# Fitting a nanobody to a strand of ParA

A glycine lies in a strand at the heart of this site on the chromosome partitioning protein ParA. Having no side chain, glycine leaves its stretch of backbone unusually open to a partner.

The target sequence: MTTTITFGIQKGGVGKTLTSGVTAYLLSEAGYKVLCVDMDSQGNLTQFISGIDDLSEFENETVLEAIKEQDARPYIKGISENLHLLPSDDYLATIGQFLYQEYDGNRSLALHHTLEPVHKFYDFIIIDTPPALSEQTINALSTSTHVVIMFETSKFCYSAVPRFIDTVLTTKERLNPDLEIAGILRTLADAKRVDSQAMIQLIENEYPNYVFDTVIHRRATTGRLPIYGLVNNSESNQAFSYHKSFVKELMDRVRSEKTNQ

The starting binder, a 113-residue nanobody: EVQLVESGGGVVQPGGSLRLSCVASRITKLSDSMAWYRQTPGNQRDWLATIIFKDYRFYADSVKGRFTVSRDNAKNTVYLQMNSLRPEDTALYYCRDDLLMYWGQGTLVTVSS

Structure prediction before any mutation:
Amino acid sequence: MTTTITFGIQKGGVGKTLTSGVTAYLLSEAGYKVLCVDMDSQGNLTQFISGIDDLSEFENETVLEAIKEQDARPYIKGISENLHLLPSDDYLATIGQFLYQEYDGNRSLALHHTLEPVHKFYDFIIIDTPPALSEQTINALSTSTHVVIMFETSKFCYSAVPRFIDTVLTTKERLNPDLEIAGILRTLADAKRVDSQAMIQLIENEYPNYVFDTVIHRRATTGRLPIYGLVNNSESNQAFSYHKSFVKELMDRVRSEKTNQ
Amino acid sequence: EVQLVESGGGVVQPGGSLRLSCVASRITKLSDSMAWYRQTPGNQRDWLATIIFKDYRFYADSVKGRFTVSRDNAKNTVYLQMNSLRPEDTALYYCRDDLLMYWGQGTLVTVSS
């Protein structure tokens, strides 16, 4: 059974793409079949996973075209044996016009129908979303089994959590009853900053049932490299320790089918 | 400089079979993501099949069950086996490197009595 996980927040998300990309990579290295879907027109997940900085190389061959044709099959790129990509570029910013003016059907389900032909080939589908409430975010939630809510430990990100939870619950009620919140992941924590530590505790006090135990702490060197540059650096294996802990905790929350026999 | 070269096209009767081959010119390796398309005059190219590495094969509904894509990395070749051919399969057939986005020049398949 395919587990489809959206990583999202409505505001600011500097750690979101790194976390979604490293999660996809770690799952693929564990032997799971993983499709990354980049639903952000900035294309950061695409650059991270593919190692290709110039997004124009994907022009006309992205998730936008897949959605317009309602079929992902022609547009999936094989990055490694178990890690595949449905890429994005800046033209994805125009998807709202297509969905409102040309799409025949429920525009919130357009991505769901686009992924249907490929769904059974993957154990995991990992979706990265823009840091704003948008048709991309609603489409991602509408096809997902789980959502990870990203929380950067800055003052400006705190107010986005209740708004995003409202969006998730509305989507669950109206579009996707099987959608579950996997949890809130605190990212980019800085142990030396009092305001960062205060925010870690504040979100834990406000949402005790949702918060992952794992906290992703800030590391300057891991945020800029493509995924394969990170894995070819022996010091990067130590930098992934927080993400390895997170992926273990995530798996316990989304893949609870084991054990009892 | 880099060209994909299709071969194996020809004339075949309905119900017959053909096997198309695609190689890269010179020393260029085929990428791990390769696809087949076809085109009739006046129409856009239609996607038929994609192979990613050796384990992932996707097919358009119009050819599923009749066409099989495969690869032989030792020969640097991708194949399209076409069985139970119909007159509507008549087209110019292209292979494509889906990662580097190169097209071949095409090979003609004609299905007629």

That glycine is the target's Gly78, and the site around it includes charged Glu61, Arg73, Lys77 and Glu81 and the rings of His84, Phe121 and Tyr122. Numbering runs sequentially along each chain, with no antibody scheme applied. All structures and binding effects here are predicted, not measured. Each mutant is built on and compared with the template, meaning the best design so far.

## Mutant 1: F53L

If the binder acquires F53L, the complex is predicted to be less stable. In the template, Phe53 of CDR2 rests against the target's Ser80 and Glu81. Leucine is still hydrophobic but lacks the flat ring, which may fit that surface better. The mutant has no reliable pose against which to check this idea.

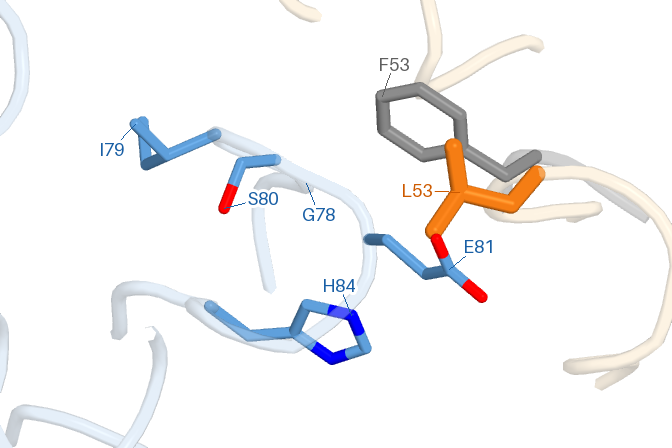
F53L beside target Ser80 and Glu81, with the old side chain in gray, the new one in orange and target residues in blue. Each close-up shows one of several predicted models, with close polar atoms joined by dashes; the discussion ignores those that don't recur across predictions.

## Mutant 2: R96K

The binder with R96K is a far stronger predicted hit than the template. Arg96 in CDR3 forms a salt bridge with target Glu61 while lying near the like charge of target Lys77. Lysine keeps both relationships, but the binder's Asp98 gains a salt bridge to Lys77, along with an unfavorable approach to Glu61. Lysine's smaller charged group may let this cluster settle more comfortably. R96K is carried forward.

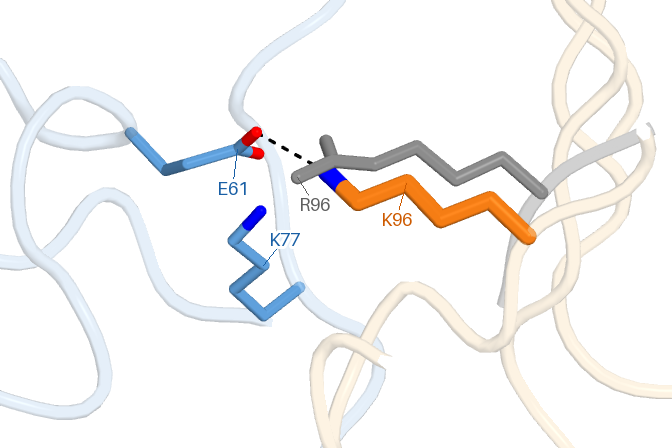
R96K with target Glu61 and Lys77.

## Mutant 3: S33N/K96G

Predicted binding with S33N/K96G worsens sharply, and no dependable pose emerges. Ser33 in CDR1 only grazes target residues Ile76 to Gly78, and asparagine needs more room there. Glycine at binder position 96 cannot make the salt bridge to target Glu61. Either substitution could be responsible.

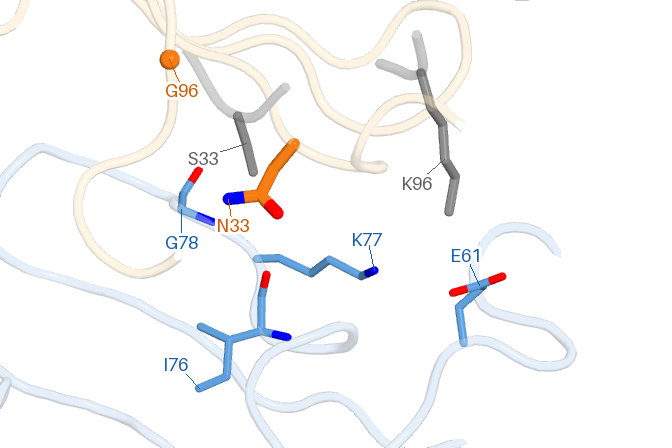
S33N/K96G with target Glu61, Ile76, Lys77 and Gly78.

## Mutant 4: I52T

The computed verdict on I52T is much worse binding. Ile52 in CDR2 lies against target Gly78 and His84. Threonine is similarly branched but shorter and more polar, so it probably covers this patch less well. The mutant cannot be placed with confidence.

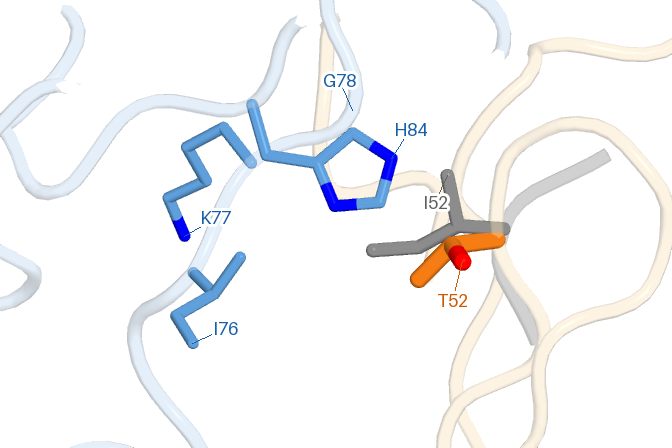
I52T laid onto the template's pose, near target Gly78 and His84.

## Mutant 5: F53G

The F53G mutant's engagement with the target is predicted to intensify greatly. The ring's packing against target Ser80 and Glu81 disappears, leaving glycine in only faint contact with Glu81. Notice the neighbors, though: binder Lys54 and Asp55 gain backbone hydrogen bonds to Glu81, and binder Ser33 settles against target Gly78.

Since leucine is smaller than phenylalanine yet fares worse, size alone is a poor explanation. Glycine's backbone freedom may be what lets the loop fit. F53G joins R96K in the template.

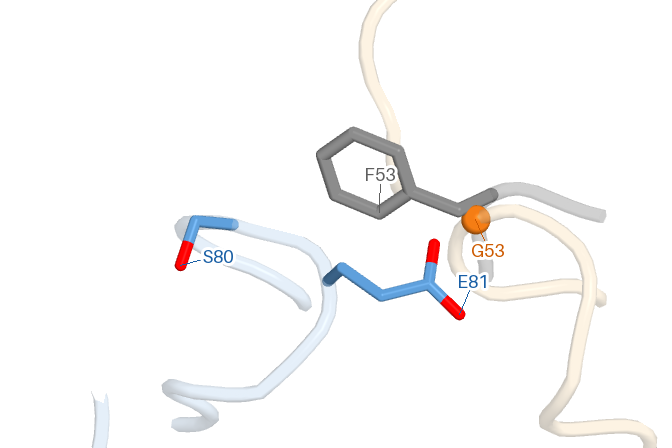
F53G with target Ser80 and Glu81.

## Mutant 6: I52T/Y59R

Swapping in I52T/Y59R is expected to leave a far weaker binder, and no trustworthy pose is found. Tyr59 in CDR2 makes a backbone hydrogen bond to target Arg73. Arginine could keep that bond, but would bring a second positive charge nearby. I52T, which shortens the side chain facing target Gly78 and His84, could account for the loss alone.

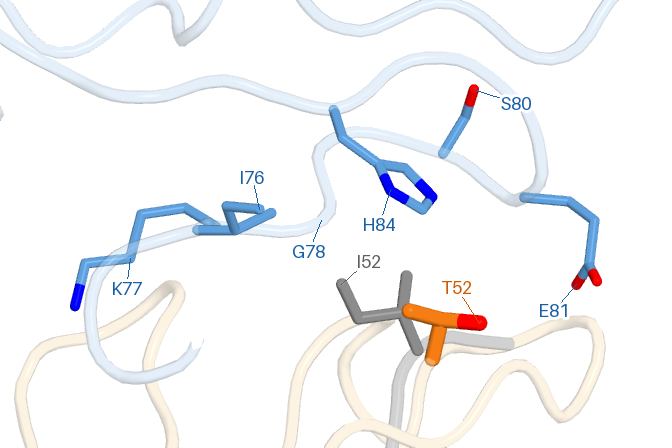
I52T from this pair, laid onto the template's pose near target Gly78 and His84.

## Mutant 7: I52T

With I52T alone, now on the template carrying Gly53, the modelled complex is far less stable. This time there is a pose to inspect. Thr52 still contacts target Gly78 and His84 and even adds a hydrogen bond to His84, but binder Lys54 and Asp55 lose their backbone bonds to target Glu81. The local gain appears to come at the expense of the rest of the loop.

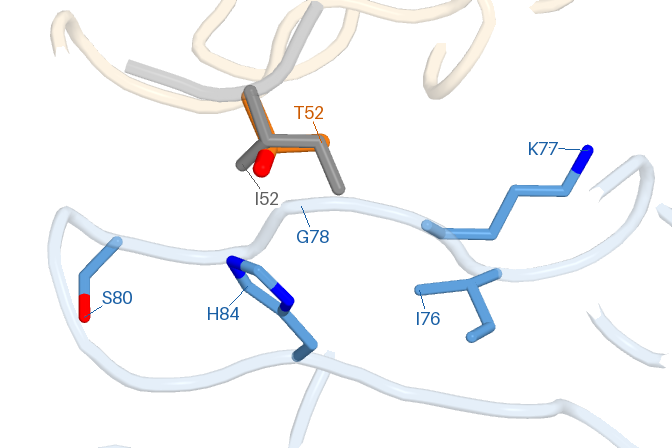
I52T with target Gly78, Ser80 and His84.

## Mutant 8: I52K/L99D

The binder with I52K/L99D is a much weaker predicted hit than the template and has no convincing pose. Lysine puts a charge where Ile52 meets target Gly78 and His84. Aspartate puts another where Leu99 of CDR3 brushes the target's strand at Lys77 to Ile79. Stripping water from charges is costly, which could count against either substitution.

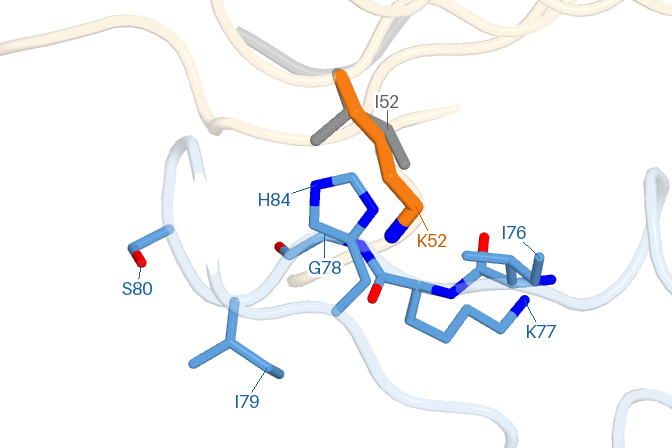
I52K from this pair, laid onto the template's pose near target Gly78, Ile79 and His84.

## Mutant 9: I52Q

Computed binding with I52Q worsens greatly, leaving the pose uncertain. Glutamine is uncharged and longer than threonine, yet it too is a poor replacement against target Gly78 and His84. Every replacement tried for binder Ile52 is more polar, suggesting that this patch prefers a hydrocarbon partner.

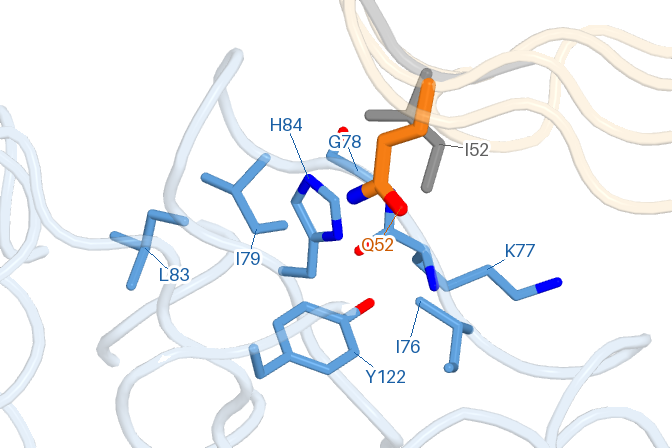
I52Q laid onto the template's pose, near target Gly78, His84 and Tyr122.

## Mutant 10: Y56I/D98Q

The predicted verdict on Y56I/D98Q is improved binding. Tyr56 in CDR2 contacts target Lys33 and His84 and hydrogen-bonds to Asn82. Isoleucine gives up that bond but extends the packing to target Phe121 and Tyr122, while binder Phe58 gains contact with target Ile76.

In CDR3, Gln98 loses aspartate's salt bridge and packing with target Lys77 but keeps the backbone hydrogen bond. It also removes the like charge near target Glu61 and bonds to the backbone of target Pro74. Elsewhere, binder Asp55 loses its backbone bond to target Glu81, and binder Met101 leaves the target's own Phe58.

Broader hydrophobic packing, reduced repulsion or both may outweigh these losses. Neither substitution is tested alone, and both enter the template.

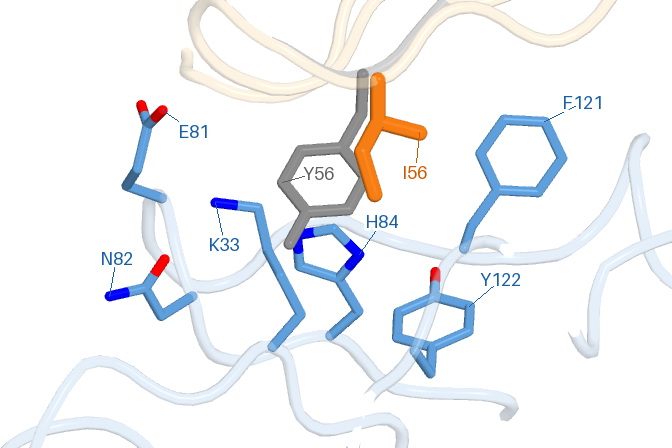
Y56I from this pair, with target Lys33, Asn82, His84, Phe121 and Tyr122.

## Mutant 11: S33L

The S33L mutant's engagement is predicted to fade severely. In the current template, Ser33 sits against target Gly78 and hydrogen-bonds to its backbone. Leucine has no hydroxyl and is probably too bulky for so close an approach, though there is no reliable pose to show a clash.

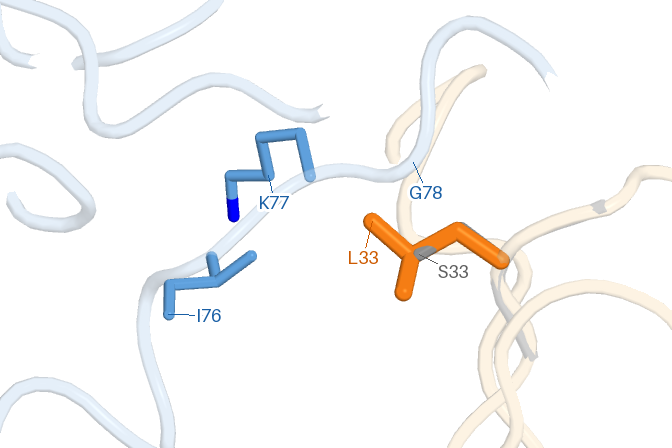
S33L laid onto the template's pose, beside target Ile76, Lys77 and Gly78.

## Mutant 12: D32S/S33Y

Introducing D32S/S33Y is expected to make a much weaker binder, and its placement is unresolved. In CDR1, Asp32 rests against target Ser80, a contact that the shorter serine may reduce. Tyrosine at position 33 brings a large ring to the close contact with target Gly78. Crowding would agree with S33L, but a cost from D32S cannot be excluded.

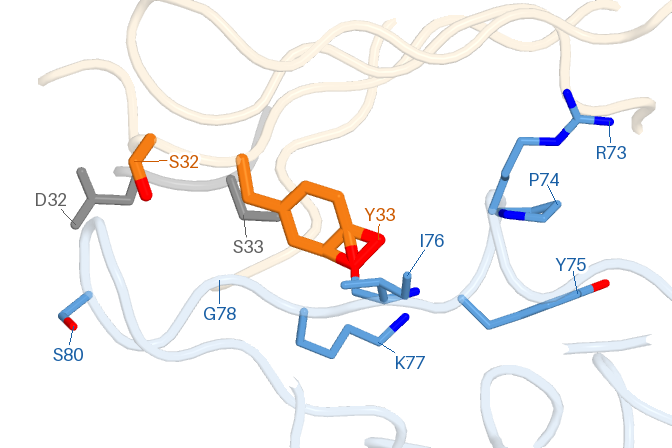
D32S/S33Y with target Ile76, Lys77, Gly78 and Ser80.

## Mutant 13: F58Y/Q98Y

If the binder takes on F58Y/Q98Y, the predicted complex is much less stable, with no credible pose. Binder Phe58 in CDR2 nestles among target Arg73, Ile76, Val118 and Phe121, a largely nonpolar setting that may not welcome a hydroxyl. Tyrosine at position 98 is unlikely to reproduce glutamine's bond to the backbone of target Pro74. The two effects cannot be separated.

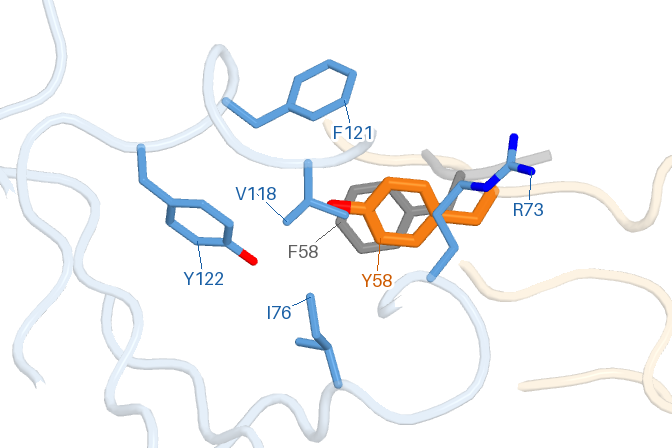
F58Y from this pair, with target Arg73, Ile76, Val118 and Phe121.

## Mutant 14: D55R/Y59D

Modelled binding with D55R/Y59D worsens greatly. Asp55 in CDR2 forms a salt bridge with target Lys33 while sitting near the like charge of target Glu81. Arginine removes that repulsion, but loses the bridge and only skims Glu81. Binder Asp59 keeps the backbone bond to target Arg73, while binder Ile56 loses contact with target Tyr122. The missing bridge is a plausible cause, although Y59D may contribute.

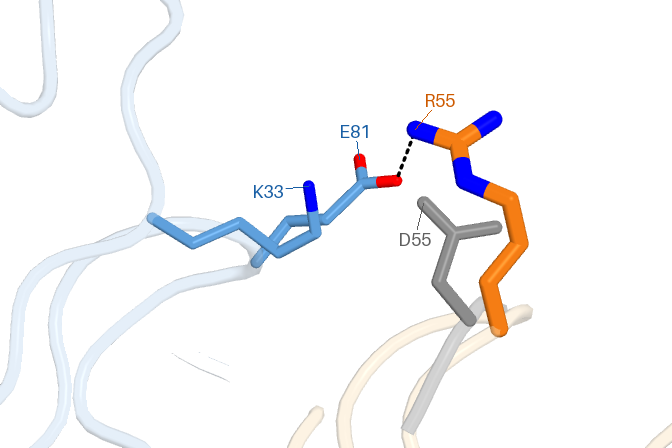
D55R from this pair, with target Lys33 and Glu81.

## Mutant 15: G53V

The binder with G53V is a weaker predicted hit than the template. Valine presses against target Glu81, which glycine hardly reaches, but three other contacts disappear: binder Asp32 with target Ser80, binder Ile56 with target Tyr122, and binder Leu99 with target Ile79. A branched side chain may restrict the loop and shift how the whole binder sits.

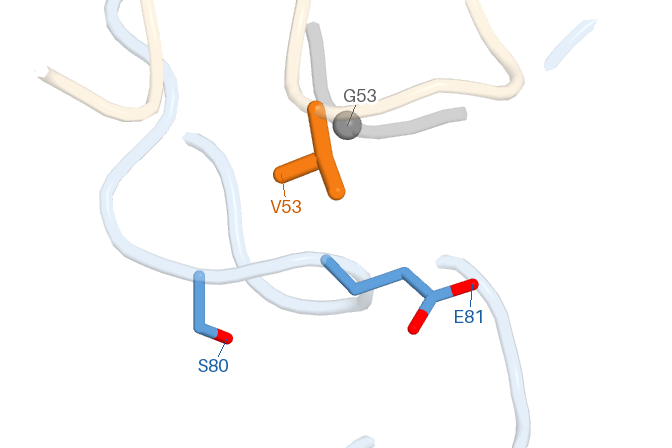
G53V with target Ser80 and Glu81.

## Mutant 16: Q98W

The computed verdict on Q98W is far worse binding. Tryptophan lies against the target's Phe58 and Lys77, but Gln98's hydrogen bonds to target Pro74 and Lys77 are gone. Binder Leu99 and Met101 also lose their packing against target Ile79 and Glu61, respectively. The large ring seems to displace CDR3, at a cost that reduced repulsion between binder Lys96 and target Lys77 does not repay.

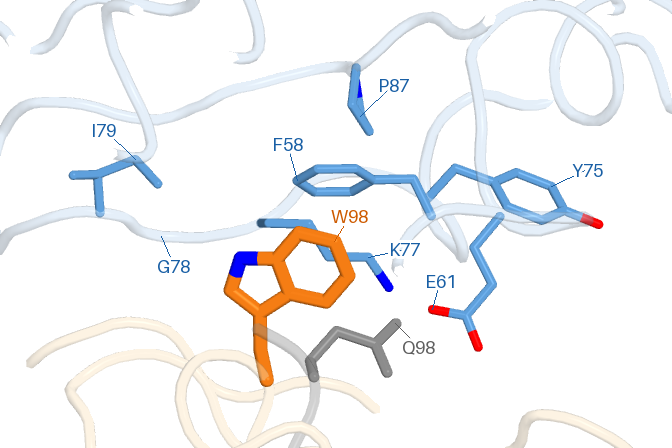
Q98W with target Phe58, Glu61, Lys77 and Ile79.

## The best design and what this target wants

The best design is mutant 10, which carries F53G/Y56I/R96K/D98Q. It is predicted to bind far better than the starting nanobody, and its interface is modelled with confidence.

Its sequence: EVQLVESGGGVVQPGGSLRLSCVASRITKLSDSMAWYRQTPGNQRDWLATIIGKDIRFYADSVKGRFTVSRDNAKNTVYLQMNSLRPEDTALYYCKDQLLMYWGQGTLVTVSS

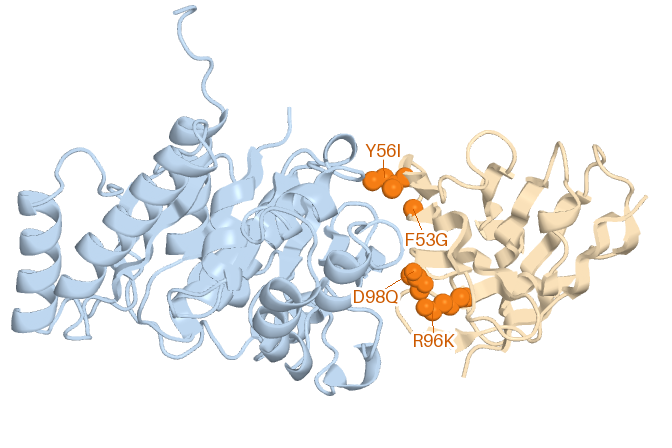
The whole final complex, with the target in pale blue, the binder in pale orange and side chains that differ from the start as orange spheres.

The predictions favor a binder that fits closely along the target's strand around Gly78. A small serine at binder position 33 bonds to that backbone, hydrophobic Ile52 covers target His84, and glycine at position 53 appears to let CDR2 settle beside target Glu81.

Next to the strand, target Ile76, Val118, Phe121 and Tyr122 are met by the binder's nonpolar Ile56 and Phe58. In CDR3, the favored design uses lysine at 96 to pair with target Glu61 and neutral glutamine at 98 to bond to the target's backbone. Binder Asp55 pairs with target Lys33. The evidence for positions 55, 56 and 58 comes only from paired substitutions, and the framework's Trp47 and Asp61, which both contact target Arg73, remain untested.

The predictions disfavor bulk at binder position 33, polar or charged residues at 52, the hydrophobic side chains tried at 53, and large rings at 98. They also disfavor substitutions that gain a contact of their own while costing neighboring residues theirs.